The target is a C2 domain-containing protein from Nocardia: MIVWFLAAELGTYSLAQETVMAEINLVLSAQDLPDTDTVGETDPYLKLYVQRAGSWVLATMTEIQKNNLNPRYAPCVVDVGDGEGSALRIEVWDHDRMGSDELVGKAELSVSEFLRAGGNVTLSLPGGGRITVVRE

The starting binder is a nanobody, numbered sequentially along its chain: QVQLQESGGGLVQPGGSLRLSCAASGFTFSSNMMNWVRQAPEKGLEWVSAINAGGSTGYYKDSVKGRFTVSRDNAKNTLYLQMNSLKPEDAAQYYCAKHTSGGGNNWPYRGQGTQVTVSS

Backbone model:
Amino acid sequence: MIVWFLAAELGTYSLAQETVMAEINLVLSAQDLPDTDTVGETDPYLKLYVQRAGSWVLATMTEIQKNNLNPRYAPCVVDVGDGEGSALRIEVWDHDRMGSDELVGKAELSVSEFLRAGGNVTLSLPGGGRITVVRE
Amino acid sequence: QVQLQESGGGLVQPGGSLRLSCAASGFTFSSNMMNWVRQAPEKGLEWVSAINAGGSTGYYKDSVKGRFTVSRDNAKNTLYLQMNSLKPEDAAQYYCAKHTSGGGNNWPYRGQGTQVTVSS
């Protein structure tokens, strides 16, 4: 088990060593995202939430992939904690330079099930398209 | 302290090839995903490629997939990027980067970069 000190202070030595795996590397991509009704480009980005104490906390956002229904994103690091029932929510958003961004779809996955599946899953979005999540 | 030093940039014609290298020290290289990012004049940083810690799987932005190949040699603490079929839009300062928590377009652990210029 890899243990990290999460304190803002440099003195990680001054804190009790945590026994909980905290951070994982994720590589996110999407496939066949639905083309929006809006004339123009679909410019998707992802918001990634972690469930903590029953609440969803935004962990990170990806860069925007302009005019791309099959985006591949830079890897990210996410703190997933250690509790049974920990979950990730991934939201796909379409960036609109002229107005409000639009939610394209979302999916959720259990951290424990994700890791048990070997850290490589593809999730369907209700309105079409898929999200692929890989742990590295 | 993390130290990264890129090399291998230069001037090539469209369609040409370059191989970039990045020497790493100050952290356990073999335990970390590594990335290539680039910055064209008057533009922000753009993620290009990543490779997992073991070196078995490379990841690529769509615009470079099939033309660029990322690799690493963990015994030499070195990251590589083979760039083939270079296009004018590939011209940029290239950086190798250690990942940070939070993702996005913020790469504070990167070297000084190496310039790739593609002239018509």
């Amino acid at each position: 088990m890899i243990v990290w000190f999460l304190a803002a202070e440099l003195g990680t030595y001054s804190l009790a060593q945590e026994t909980v795996m905290a951070e994982i590397n994720l590589v996110l991509s999407a496939q066949d995202l639905p083309d929006t009704d809006t004339v123009g480009e679909t410019d998707p980005y992802l918001k990634l939430y972690v469930q903590r104490a029953g609440s969803w906390v935004l962990a990170t956002m990806t860069e925007i992939q302009k005019n791309n229904l099959n985006p591949r994103y830079a890897p990210c690091v996410v703190d997933v904690g250690d509790g049974e029932g920990s979950a990730l929510r991934i939201e796909v958003w379409d960036h609109d330079r002229m107005g409000s961004d639009e939610l394209v779809g979302k999916a959720e996955l259990s951290v424990s099930e994700f890791l048990r599946a070997g850290g490589n899953v593809t999730l369907s979005l209700p309105g079409g398209g898929r999200i692929t999540v890989v742990r590295e | 302290q993390v130290q990264l030093q890129e090399s291998g940039g230069g001037l090539v014609q469209p369609g040409g090839s370059l191989r970039l290298s990045c020497a790493a020290s100050g952290f356990t290289f073999s335990s970390n995903m590594m990335n290539w990012v680039r910055q064209a004049p008057e533009k922000g940083l753009e993620w290009v490629s990543a490779i997992n810690a073991g070196g078995s799987t490379g990841y690529y932005k769509d615009s470079v997939k099939g033309r660029f190949t990322v690799s690493r040699d963990n015994a030499k603490n070195t990251l590589y990027l083979q760039m083939n079929s270079l296009k004018p839009e590939d011209a940029a300062q290239y950086y190798c980067a250690k990942h940070t928590s939070g993702g996005g377009n913020n790469w504070p652990y990167r070297g000084q970069g190496t310039q790739v210029t593609v002239s018509s």

All structures and changes in binding described here are computed predictions, not measurements.

The first step is M33R, in the binder's CDR1, where methionine rests against target N25, P75 and E136. Here's the takeaway for M33R: predicted binding deteriorates sharply. The variant has no reliable placement on the target. Although E136 offers an opposite charge, arginine is probably too long and polar for this spot.

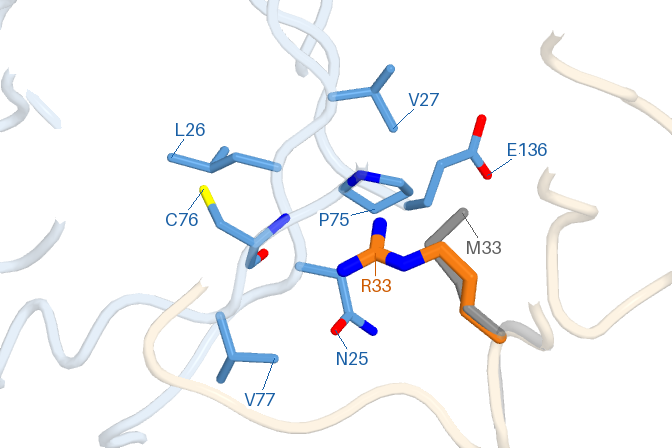
M33R laid onto the earlier pose, with the old side chain gray, the new one orange, and target residues, including N25, P75 and E136, blue. Each close-up shows one of several predicted models, with close polar atoms joined by dashes; some don't hold up in repeat predictions, and the text doesn't count them.

Consider Y59F in CDR2, where tyrosine lies against target V27 and E136 and hydrogen-bonds to the latter. Relative to the current lead, still the starting design, predicted affinity is greatly lowered. No dependable pose emerges. Phenylalanine lacks only the hydroxyl, which suggests that its bond to E136 helps hold this binding arrangement together.

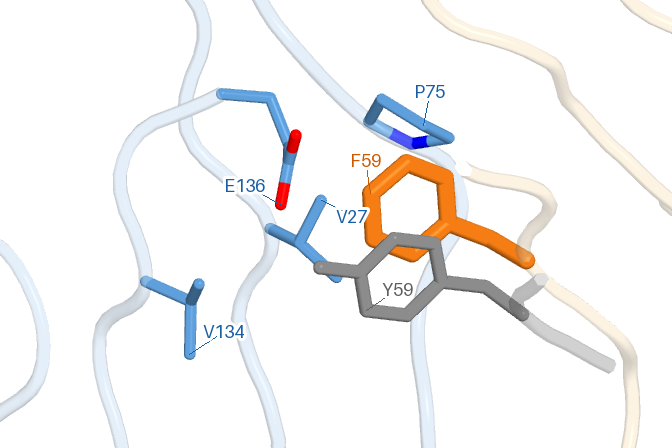
Y59F beside target V27, P75, V134 and E136.

H99E replaces a CDR3 histidine that hydrogen-bonds to the backbone of target P75 and C76 and contacts both, along with V77. Judged against the current lead, H99E confers much diminished binding in the prediction. Its placement is uncertain. A plausible reason is that a carboxylate sits poorly among nonpolar side chains and backbone carbonyls.

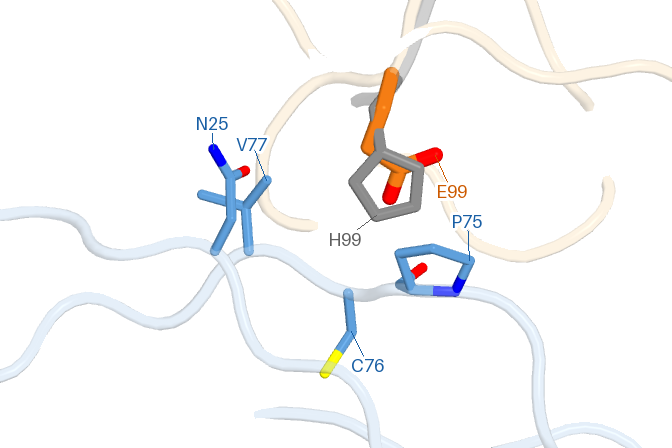
H99E laid onto the earlier pose, near target P75, C76 and V77.

S101F+G102D alters two CDR3 residues at the fringe of the interface: S101 grazes target E23 and V77, and G102 grazes target T60 and V77. The takeaway is that modelled binding deteriorates severely. F101 settles against E23 and V77, but D102 finds no steady partner, and binder M33 loses contact with target N25. Added bulk, added charge or lost glycine flexibility could each be responsible.

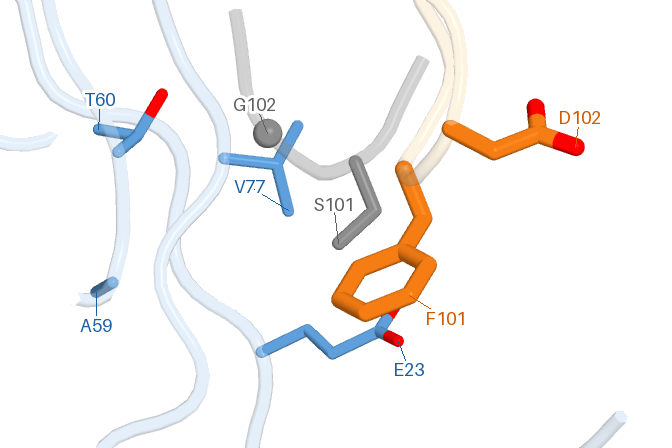
S101F+G102D with target E23, A59, T60 and V77.

Consider N52Y+Y59V in CDR2. Both original residues touch and hydrogen-bond to target E136, and Y59 also meets target V27. Relative to the current lead, expected affinity is far lower. The variant cannot be placed with confidence. Removing both original donors to E136 is a likely cause, though the two changes cannot be weighed separately.

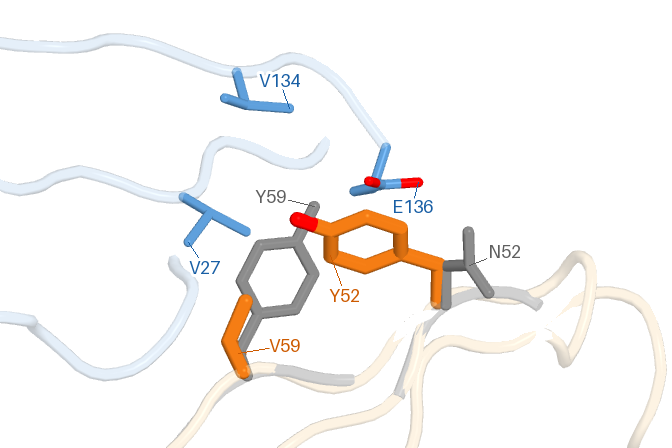
N52Y+Y59V laid onto the earlier pose, near target V27, V134 and E136.

G103K replaces a CDR3 glycine that only brushes target T60. Judged against the current lead, it confers improved predicted binding, and the change is carried forward. The lysine merely skims target A59 and T60, while binder S101 now rests on target V77. The benefit may come from a shift in the loop, since the lysine's own contacts do not explain it.

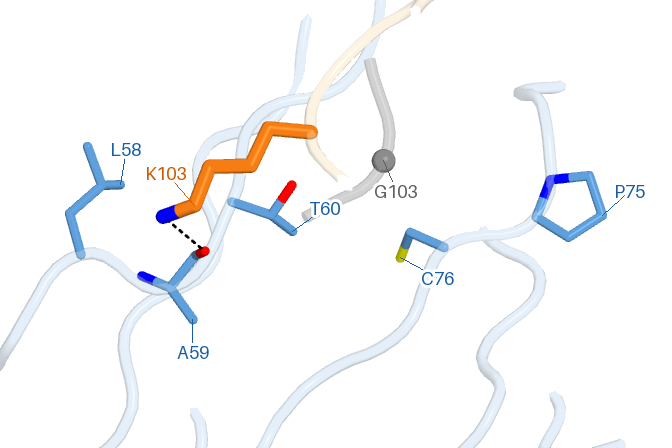
G103K near target L58, A59 and T60.

Next is H99E+S101A. In the current lead, H99 hydrogen-bonds to target N25 and lies against P75, C76 and V77, the last of which binder S101 also touches. Here's the takeaway for this pair: computed binding deteriorates greatly. The binder adopts a different pose, with E99 forming a salt bridge to target K47 and a hydrogen bond to target Y49, and A101 meeting target W56. The move suggests again that glutamate at 99 suits the original site poorly.

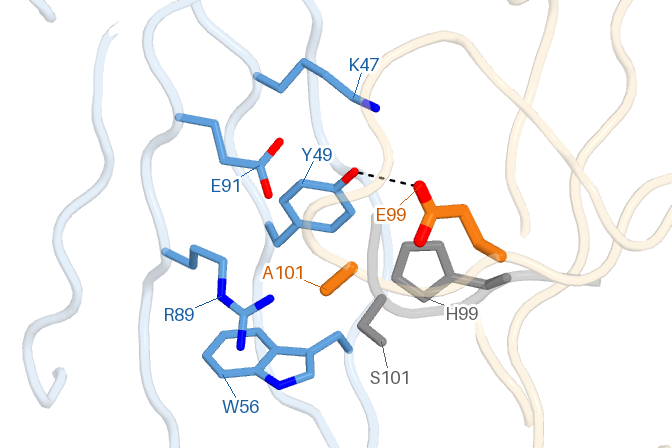
H99E+S101A with the old binder laid onto the new pose, near target K47, Y49 and W56.

Consider T57N+H99A. T57, in CDR2, scarcely reaches target E136, while H99 bonds to target N25 and contacts P75 through V77. Relative to the current lead, predicted affinity is raised, and both changes are kept. N57 hydrogen-bonds to E136, A99 makes only light contact with V77, and binder K61 loses its bond to target Q65. The extra donor may help, as may the room freed at 99, but neither change is tested alone.

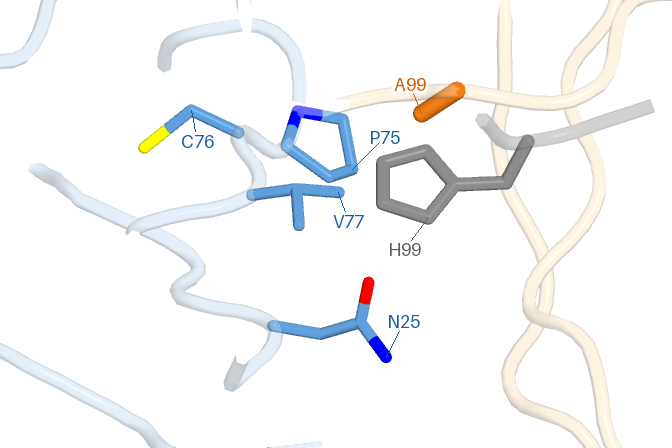
H99A with target N25, P75, C76 and V77.

Y59D+W107Y changes two aromatic residues: Y59, which touches target V27 and bonds to target E136, and CDR3's W107, which leans on target A74. Judged against the current lead, the pair confers essentially no change in predicted binding and is not kept. The pose differs, however: D59 forms a salt bridge with target K47 and touches target M61, while Y107 has no lasting contact. This result therefore says little about whether the original pose can spare either residue.

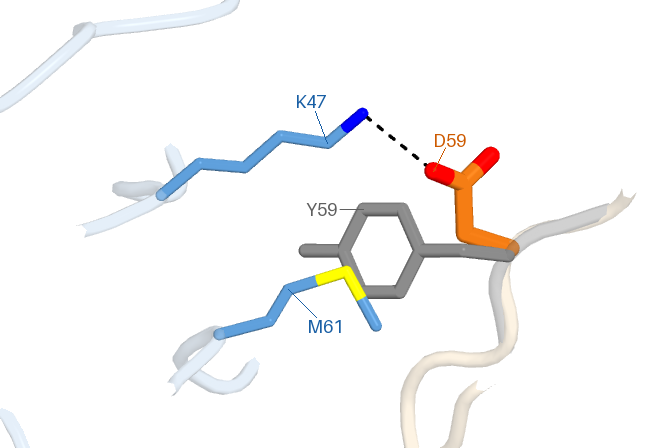
Y59D with the old binder laid onto the new pose, near target K47 and M61.

N52I+G102R replaces an asparagine that hydrogen-bonds to target E136 and a glycine that skims target A59 and V77. The takeaway here is that predicted binding deteriorates steeply. R102 forms a salt bridge with target E63 and hydrogen bonds with target T60, M61, A74 and P75. Yet I52 touches E136 without bonding, binder N57 also loses its bond there, and framework residues W47 and D62 give up contacts with target Y73 and N68, respectively. The gains in CDR3 apparently cannot offset the losses elsewhere.

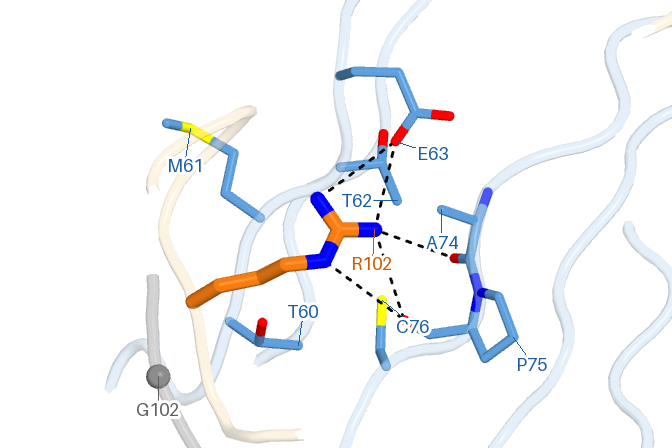
G102R with target T60, M61, E63, A74 and P75.

Consider A99E+T100S, at two CDR3 residues that lightly touch target V77. Relative to the current lead, modelled affinity is much lower. No trustworthy pose is found. The serine may contribute, but every variant with glutamate at 99 fares badly, pointing to an unwelcome negative charge.

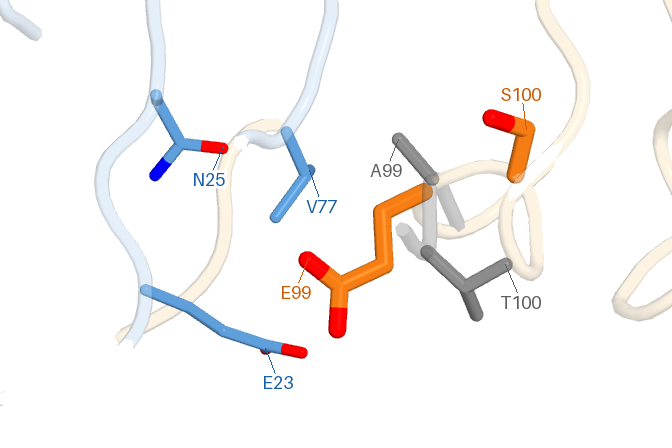
A99E+T100S laid onto the earlier pose, near target E23, N25 and V77.

S101N+K103G replaces a serine that now rests on target E23 and restores glycine at 103, where the lysine has no steady target contact. Judged against the current lead, the pair confers improved predicted binding and is carried forward. Position 101 gains a backbone hydrogen bond with target T60, and G103 brushes target T60 and A74 through C76. Binder T100 now pairs backbone to backbone with target V77, binder N105 bonds to the backbone of target M61, and binder N57 fits more closely against target E136. The two changes together probably let CDR3 settle along the target.

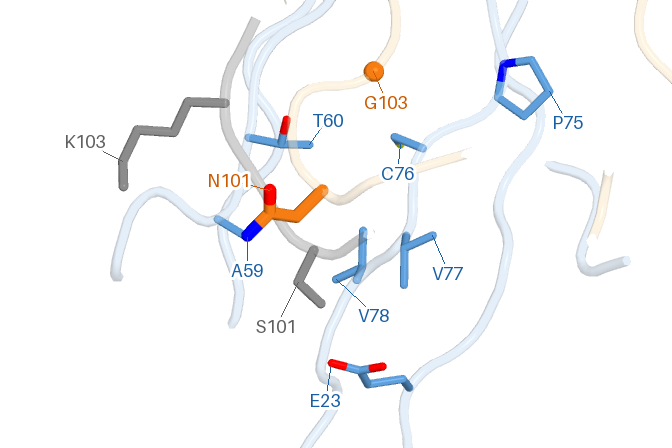
S101N+K103G with target E23, T60, P75, C76 and V77.

N52H changes the CDR2 asparagine that touches and hydrogen-bonds to target E136. Here's the takeaway for N52H: expected binding deteriorates drastically. The pose becomes uncertain. Histidine can also donate a hydrogen bond, so the size and geometry of asparagine seem to matter as well.

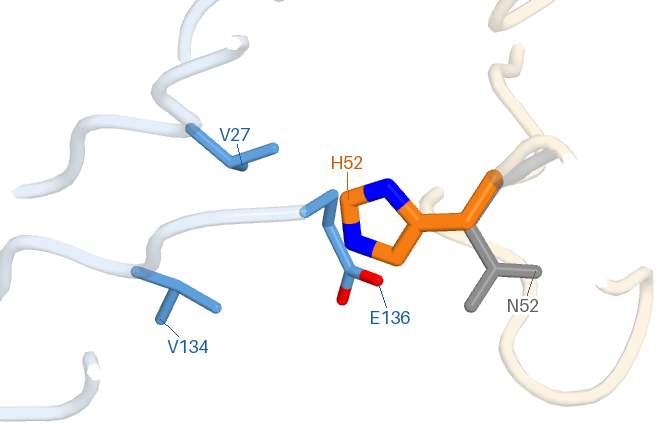
N52H laid onto the earlier pose, near target V27, V134 and E136.

Consider N52K+T100F, where N52 bonds to target E136 and T100 pairs with the backbone of target V77. Relative to the current lead, computed affinity is greatly lowered. K52 touches E136 without bonding, and F100 only grazes V77. Binder N57 lets go of E136, and binder N101 loses its bond to target T60. Either larger side chain could be pushing the loops out of position.

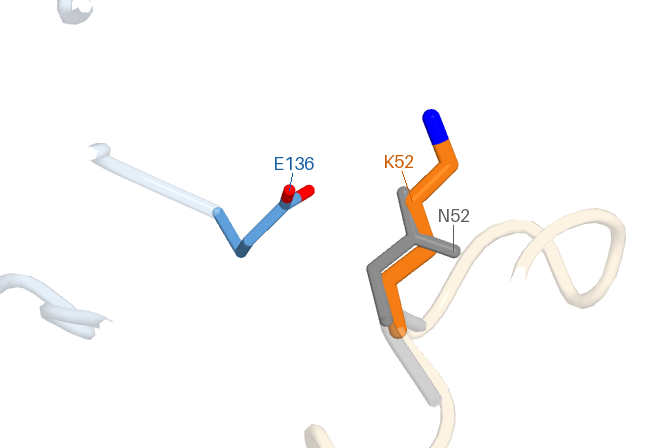
N52K beside target E136.

M33F+N105P replaces the methionine nestled among target N25, V27, P75 and E136, and a CDR3 asparagine that bonds to the backbone of target M61 and T62 and touches E63. Judged against the current lead, the pair confers far weaker predicted binding. No convincing placement results. A rigid ring may not fit where methionine bends, and proline both restricts the loop and cannot donate hydrogen bonds, so either could be at fault.

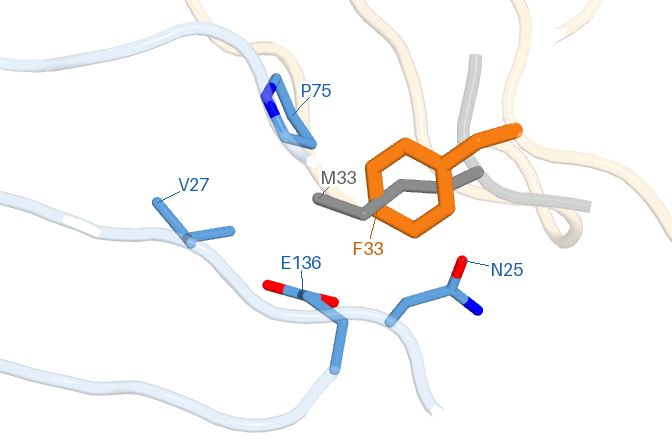
M33F with target N25, V27, P75 and E136.

N57R replaces the other CDR2 asparagine that contacts and hydrogen-bonds to target E136. The takeaway for N57R is that predicted binding deteriorates. Arginine does form a salt bridge with E136, but CDR3 trades contacts: T100, N101 and N105 lose their bonds to target V77, T60 and M61, while binder N101 meets V77 and binder G104 bonds to M61. Accommodating the longer side chain may cost more than the charge pair returns.

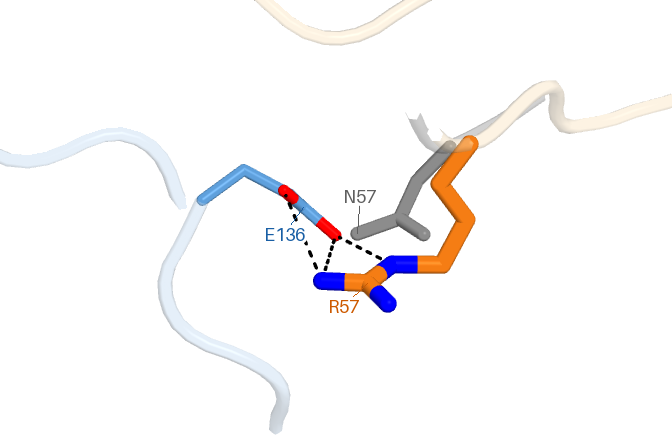
N57R beside target E136.

Consider N52K+N57H, which replaces both asparagines bonded to target E136. Relative to the current lead, predicted affinity is sharply lowered. K52 forms a salt bridge with E136, but H57 has no stable contact, and the same CDR3 bonds to target V77, T60 and M61 disappear. Once more, a charge pair appears to be a poor substitute for compact, well-placed donors.

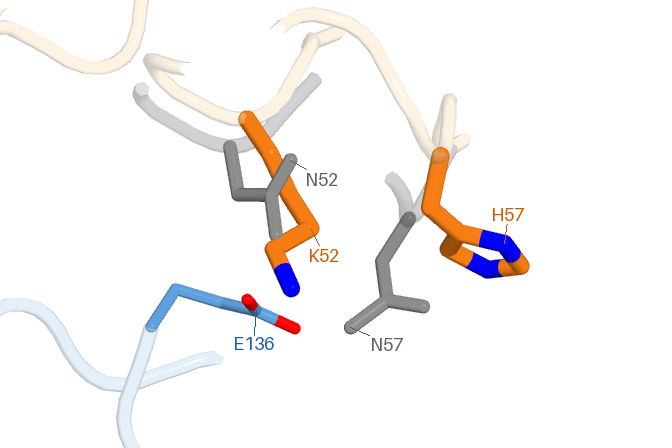
N52K+N57H beside target E136.

The best design overall is T57N+H99A+S101N, with position 103 back to its starting glycine. It is predicted to bind far better than the start, with a confidently modelled interface.

Its sequence is: QVQLQESGGGLVQPGGSLRLSCAASGFTFSSNMMNWVRQAPEKGLEWVSAINAGGSNGYYKDSVKGRFTVSRDNAKNTLYLQMNSLKPEDAAQYYCAKATNGGGNNWPYRGQGTQVTVSS

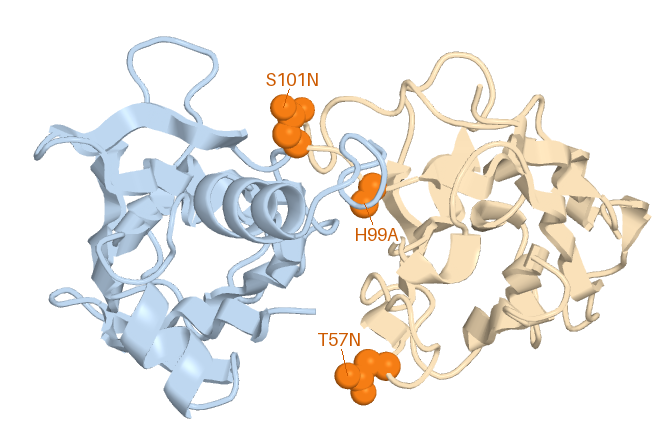
The whole final complex, with the target pale blue, the binder pale orange and the side chains that differ from the start as orange spheres.

The predictions favor a binder that surrounds target E136 with neutral hydrogen-bond donors: asparagine at 52 and 57, and tyrosine at 59. Beside them, flexible M33 fits against target N25, V27 and P75, while binder W47, A50 and W107 cover the target stretch from Y73 to P75. Binder D62 forms a salt bridge with target R72, although positions 47, 50 and 62 are never varied. In CDR3, the favored combination is a small alanine at 99, threonine at 100, asparagine at 101 and 105, and glycine at 102 and 103, giving a loop that meets target T60, M61, T62 and V77 through hydrogen bonds involving the backbone.

The predictions argue against glutamate at binder position 99, arginine at 33 or 57, larger or nonpolar residues at 52, and loss of the hydroxyl at 59 in this pose. Phenylalanine at 33, 100 or 101, charge at 102 and proline at 105 are also suspect, though each appears only alongside another change. On this surface, the predictions favor preserving the hydrogen bonds of CDR2 and CDR3 together over adding a salt bridge that disturbs them.